# Tuning a minibinder against a bacterial heme-binding protein

Target, a bacterial heme-binding protein: MNLHTTFRTPLLALASIGVLAFAPEVGEAQLTMAQAQTAVDAAEAEAKANDWNLTILVADADGVPVYMRRMDGAPARTTDIASRKVHVVITTGGTSGAYGQALAAGTVDSIPGGIHYEGGLPILMNGELIGAMSASGARGSEDAQAVMAGLAAIGATGGN

Starting minibinder: SEPDPNDPAEVIARIRELLQEFVDTDAGDYETTDAILAEIHRLRLLLPPEQAAEMDDEPSRIL

A model of the two together, with the target as the first chain:
Amino acid sequence: MNLHTTFRTPLLALASIGVLAFAPEVGEAQLTMAQAQTAVDAAEAEAKANDWNLTILVADADGVPVYMRRMDGAPARTTDIASRKVHVVITTGGTSGAYGQALAAGTVDSIPGGIHYEGGLPILMNGELIGAMSASGARGSEDAQAVMAGLAAIGATGGN
Amino acid sequence: SEPDPNDPAEVIARIRELLQEFVDTDAGDYETTDAILAEIHRLRLLLPPEQAAEMDDEPSRIL
């Protein structure tokens, strides 16, 4: 039954709308811990191949941390920096690097609590924002390179 | 402590001092670290575009 309103609920997470409160909501941006760990493993592998010591953070679509790994040799400040790059990504829907360029060009204002610098990317799955991923501990372009390796490992893209 | 806004070398030197202050500040002191980053942003707007782009590499190593 493909009529718009009548049977949507019984077919999938199949309760009427009220009973869907008893099942996971289908179609929410649902980054899983397994995806987060796979992305972080691949980002860390990229970092190790280049002798970078990173903090790597995966957050959900609300910017809430799902999984963070601080590699040995990553300074303690990188934990907070990675979180603040995620904040920019979630607030804007774009990369922290693109926002940083706009900020430097004087076309936007700073985001309170953000770090407007390269290394944070949205996690896009089939064009849907399911989270954000960031790194800190190397150059911003190198942080972004590690993040992009992580996104590729889970079949995601980083917005463009 | 305000650098001459028409002297890019003074502006860059001040940005480097602020980056070192950021490194030396407790990461959980958001009021201080936000103020440092806001001042760095303000100072970058004083730089000609080429010199602003050259400065991007130094914050990149810290951030």

The site includes a target helix bearing Asp80, Ile81 and Arg84, and loops bearing Ile115, Tyr117, Arg139 and Gly140. The binder's second helix lies against Asp80, Arg84 and Ile115 and extends to Leu103 and Ala104, while its third helix meets Tyr117, Arg139 and Gly140. The binder ends at Leu63, so any higher number denotes a target residue.

All structures and binding outcomes here are computed predictions, not measurements. Each step mutates the incumbent, the best design so far, and is compared with it.

## Step 1: A27V + Y30R + L45P

With A27V + Y30R + L45P, the modelled interaction gets much stronger, and this variant becomes the incumbent. In the binder's second helix, Arg30 replaces tyrosine's hydrogen bond to target Asp80 with a salt bridge, despite sitting near the like-charged Arg84. Loop residue Val27 packs against Ala76 and Arg77, whereas alanine touched Asp80 and Arg84. Pro45 keeps leucine's contact with Ala104. Charge pairing plausibly helps, but no mutation can be credited alone.

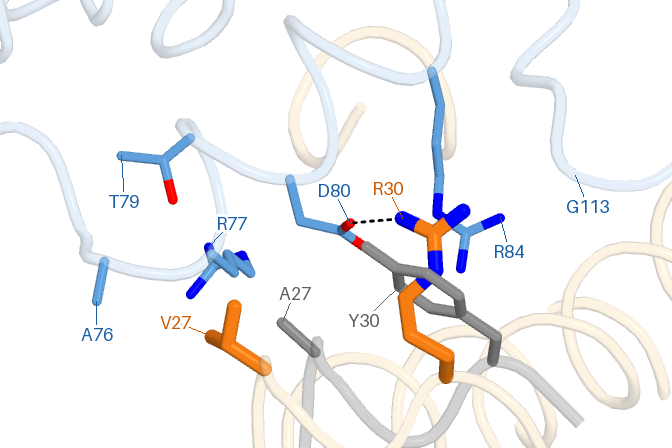
A27V and Y30R near Ala76, Arg77, Asp80 and Arg84, with old side chains gray, new ones orange and target residues blue. Dashes in these pictures mark polar contacts in a single prediction; the text counts only contacts that most of the models share.

## Step 2: R30Y + S60T

R30Y + S60T underperforms in silico. Tyr30 reduces the salt bridge with target Asp80 to a hydrogen bond. In the third helix, serine's two hydrogen bonds to the Gly140 backbone give way to one from Thr60 to Tyr117. Either exchange could be responsible.

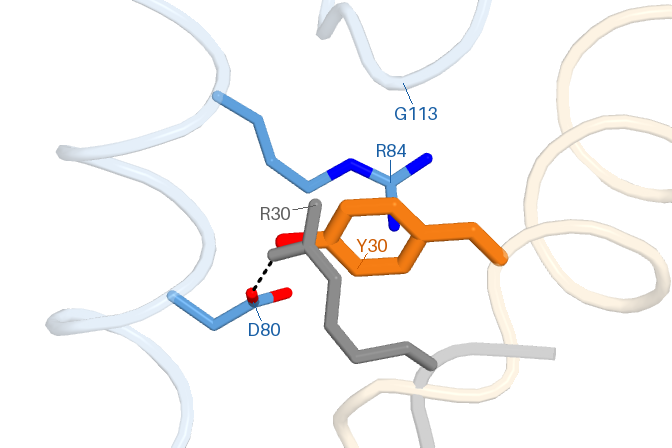
R30Y beside target Asp80, Arg84 and Gly113.

## Step 3: D34E + D57N

D34E + D57N makes the modelled interaction much weaker. Glu34, in the second helix, preserves the salt bridge to target Arg84. Neutral Asn57, in the third, hydrogen-bonds to Arg139 and Ser141 but cannot keep aspartate's salt bridge with Arg139. The lost charge pair is the likelier culprit, although the longer Glu34 may contribute.

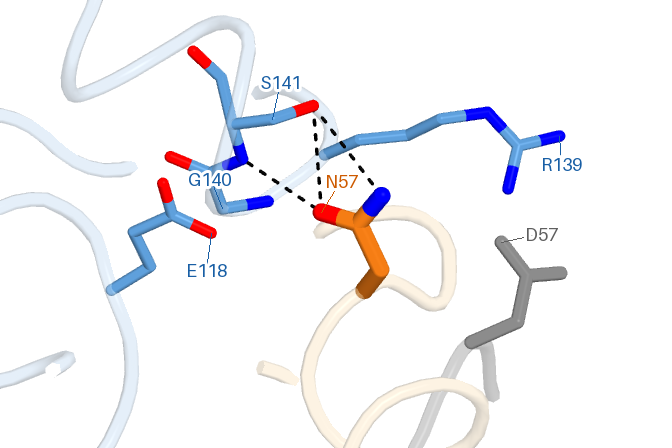
D57N near target Arg139, Gly140 and Ser141.

## Step 4: R30F + S60E

The R30F + S60E variant underperforms by a wide margin in silico. Phe30 has no charge to offer target Asp80 and only grazes it. Glu60 rests against Tyr117, abandoning serine's bonds to Gly140. Two polar anchors disappear together, so their costs cannot be separated.

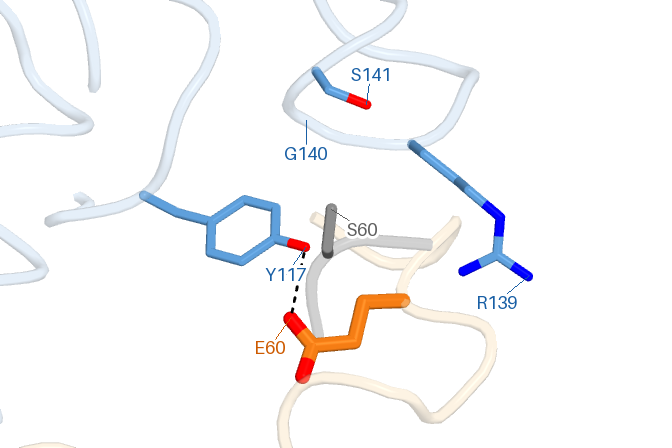
S60E near target Tyr117, Arg139 and Gly140.

## Step 5: L37F + L63K

Under L37F + L63K, the modelled interaction gets weaker. Phe37, in the second helix, still touches target Ile115 but no longer Arg84. The terminal leucine packed against Ile81, Ile115 and Tyr117 and hydrogen-bonded through its backbone to Lys85 and Ser136; Lys63 makes no lasting contact. A charged side chain probably suits this hydrophobic patch poorly.

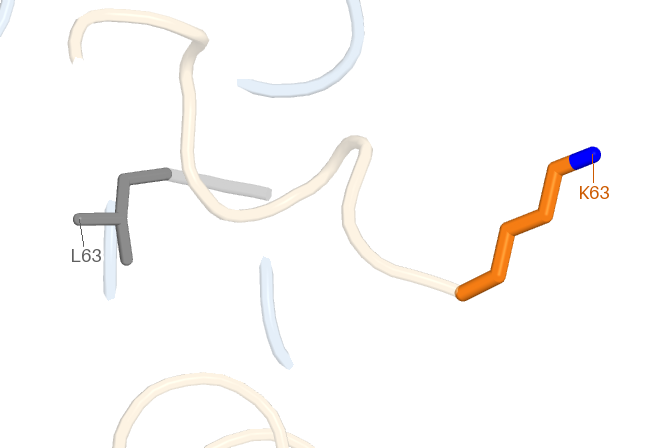
L63K, with the old binder laid onto the new pose and no target residue close enough to draw.

## Step 6: R44M + R61E

R44M + R61E underperforms the incumbent in silico. Arg44, in the second helix, hydrogen-bonded to the backbones of target Gly100 and His116, which methionine's side chain cannot do. Glu61, in the third helix, removes a like-charge encounter with Arg139 but also the packing against it, and bonds through its backbone to Arg77. Any electrostatic relief appears insufficient.

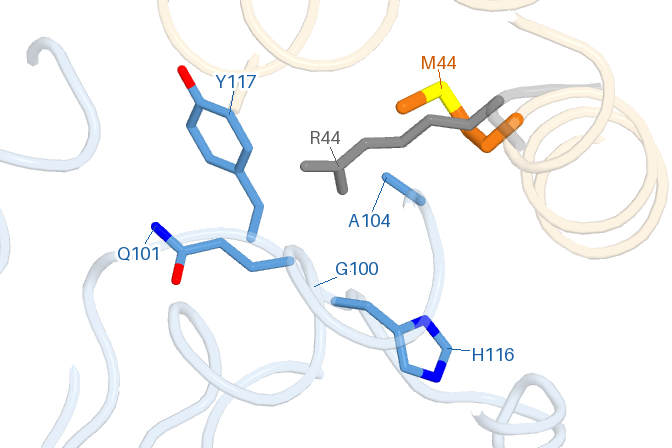
R44M near target Gly100, Ala104, His116 and Tyr117.

## Step 7: R44K

R44K alone also weakens the modelled interaction. Lys44 retains the charge and touches target Ala104, but loses the hydrogen bonds to Gly100 and His116 and the packing against Tyr117. This suggests that arginine's broad guanidinium group, with its several hydrogen-bond donors, supplies something charge alone does not.

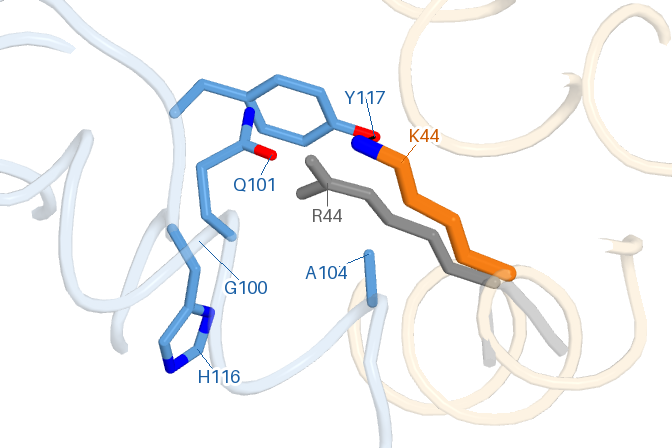
R44K near target Gly100, Ala104, His116 and Tyr117.

## Step 8: R30W + D57W

With R30W + D57W, the modelled interaction becomes far weaker. Trp30 hydrogen-bonds to target Asp80 and Trp57 lies against Arg139, each replacing a salt bridge. Binder Ser60 also loses its backbone bond to Gly140. Large aromatic surfaces seem a poor substitute for complementary charges here.

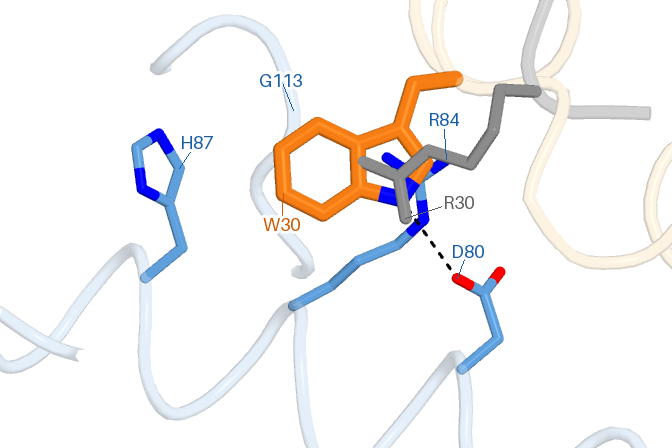
R30W beside target Asp80, Arg84 and His87.

## Step 9: T33K + L37M + L63D

T33K + L37M + L63D underperforms severely in silico. No reliable pose emerges, so the new contacts are unknown. Lysine replaces a threonine that hydrogen-bonded to the positive target Arg84, and aspartate replaces the leucine on the hydrophobic patch. Both are plausible liabilities, and Met37 cannot be cleared either.

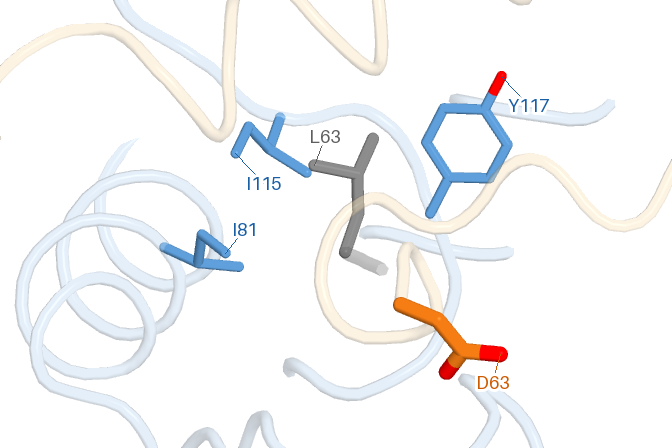
L63D near target Ile81, Ile115 and Tyr117, with the variant laid onto the earlier design's pose.

## Step 10: E2T + H41Q

E2T + H41Q outperforms the incumbent in silico and takes its place. Position 2, in the binder's opening loop, has no stable target contact before or after. Gln41, in the second helix, keeps histidine's packing against Leu103, Ser110 and His116 but loses the hydrogen bond to His116, while binder Arg44 gains one to Tyr117. This exchange does not clearly explain the gain.

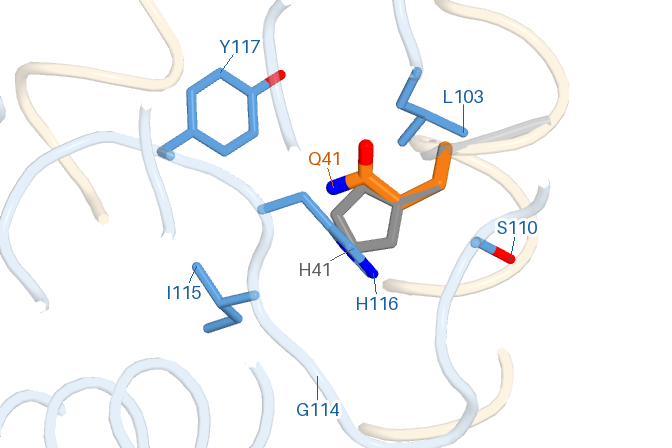
H41Q among target Leu103, Ser110 and His116.

## Step 11: R30Y + Q41H + P45L

R30Y + Q41H + P45L restores three starting residues, and the modelled interaction gets much weaker. Tyr30 packs against target Asp80, where arginine leaned on Arg84. His41 keeps Leu103 but loses Ser110 and His116, and Leu45 merely brushes Ala104, against which proline packed. Looser packing along the second helix may account for the decline.

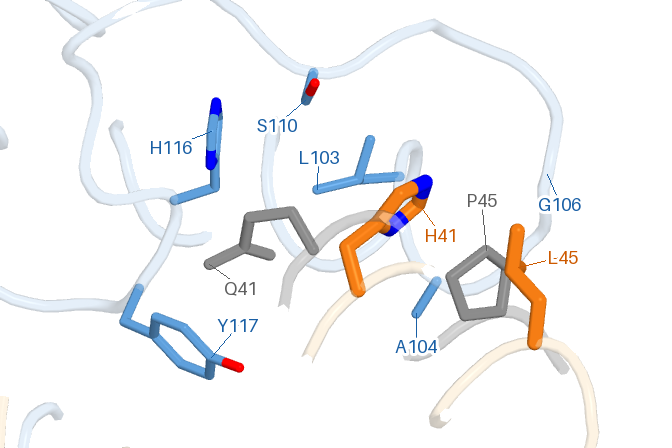
Q41H and P45L near target Leu103, Ala104, Ser110 and His116.

## Step 12: L37M + R61L

In silico, L37M + R61L underperforms heavily. The binder shifts on the target: Met37 keeps Ile115 but trades Arg84 for Ile81, and Leu61 leaves Arg139. Binder Phe22 loses Ile81, and Val27 loses Ala76 and Arg77. The cost may therefore be spread across the displaced interface.

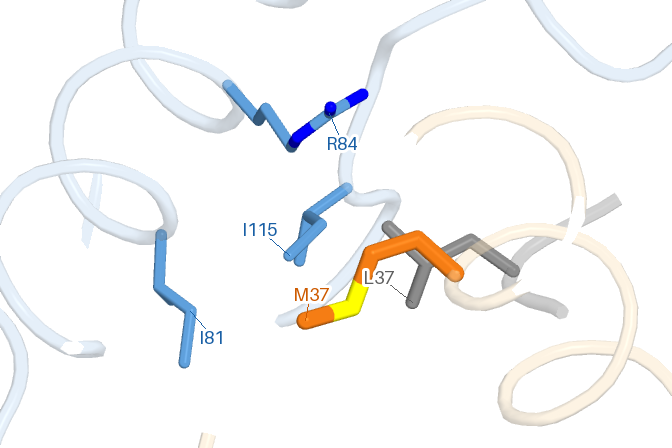
L37M near target Ile81, Arg84 and Ile115.

## Step 13: D57G

The single mutation D57G leaves the modelled interaction far weaker. The salt bridge to target Arg139 vanishes, as does binder Ser60's backbone bond to Gly140. Glycine may also loosen the third helix, but asparagine and tryptophan likewise appeared in much poorer variants, pointing to the missing negative charge.

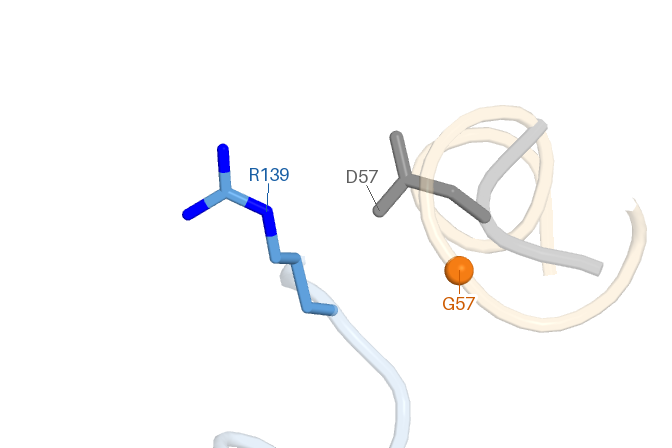
D57G beside target Arg139.

## Step 14: L37I

L37I, a conservative mutation, underperforms in silico. Ile37 packs against target Arg84 and Ile115 just as leucine does, although binder Gln41 loses Ser110. The contacts explain little; branching nearer the backbone may fit this helical position less well.

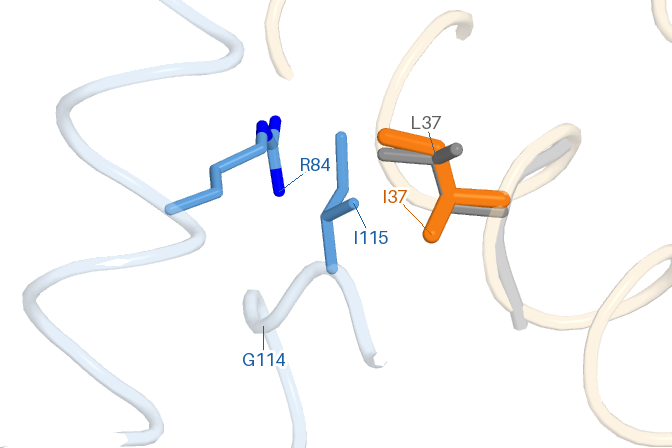
L37I near target Arg84, Gly114 and Ile115.

## Step 15: D26T

With D26T, the modelled interaction gets stronger, and the variant becomes the incumbent. Neither residue at this loop position holds a contact with the target. Elsewhere, binder Ile62 gains a backbone hydrogen bond to Arg77, while Leu37 and Gln41 lose some packing. The effect is presumably indirect, and the contacts do not establish its cause.

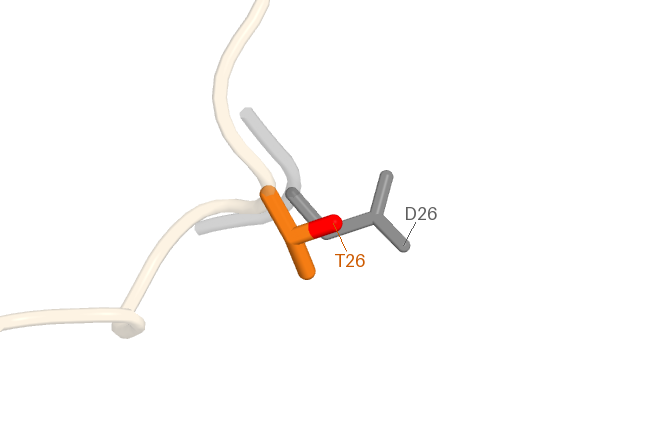
D26T, with no target residue close enough to draw.

## Step 16: S60E

S60E on its own underperforms greatly in silico. Glu60 forfeits both hydrogen bonds to target Gly140 and finds no stable partner, even with Arg139 nearby. Binder Pro59 also loses Tyr117. Since the threonine variant lost the same bonds, serine's small, unbranched side chain probably permits a close approach to the target backbone.

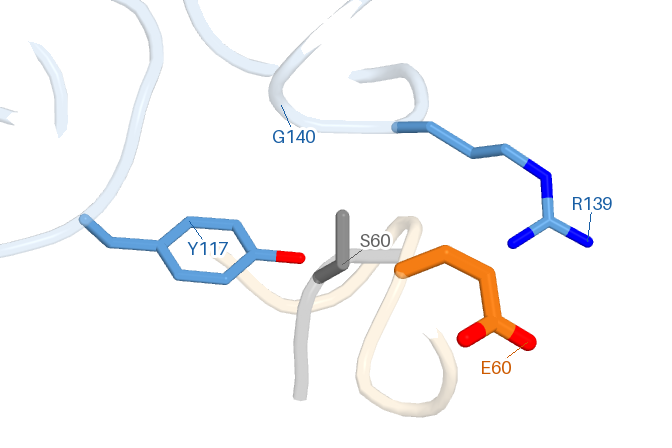
S60E near target Tyr117, Arg139 and Gly140.

## What this target wants

The best design comes from step 15 and carries E2T + D26T + A27V + Y30R + H41Q + L45P. It far outperforms the starting binder in silico, and its interface is predicted with confidence.

Final minibinder: STPDPNDPAEVIARIRELLQEFVDTTVGDRETTDAILAEIQRLRPLLPPEQAAEMDDEPSRIL

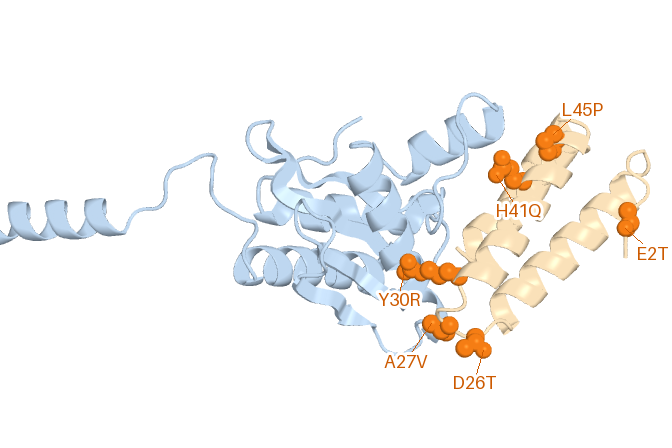
The final complex, with the target pale blue, the binder pale orange and side chains that differ from the start as orange spheres.

The predictions favor complementary charges: binder Arg30 against target Asp80, Asp34 against Arg84, and Asp57 against Arg139. They also favor small hydroxyl side chains, with Ser60 bonding to the Gly140 backbone and Thr33 to Arg84. Hydrophobic Phe22, Leu37, Pro59 and Leu63 cover the target patch formed by Ile81, Ile115 and Tyr117, with Val27 beside Ala76 and Gln41 beside Leu103. Arginine is preferred to lysine at binder position 44, although it has no steady contact in the final model.

The models disfavor removing the charge at 57, enlarging Ser60 and swapping Leu37 even for its isomer. On the less direct evidence of combined mutations, they also argue against aromatics at 30, replacing Arg61 and placing a charged side chain at 63.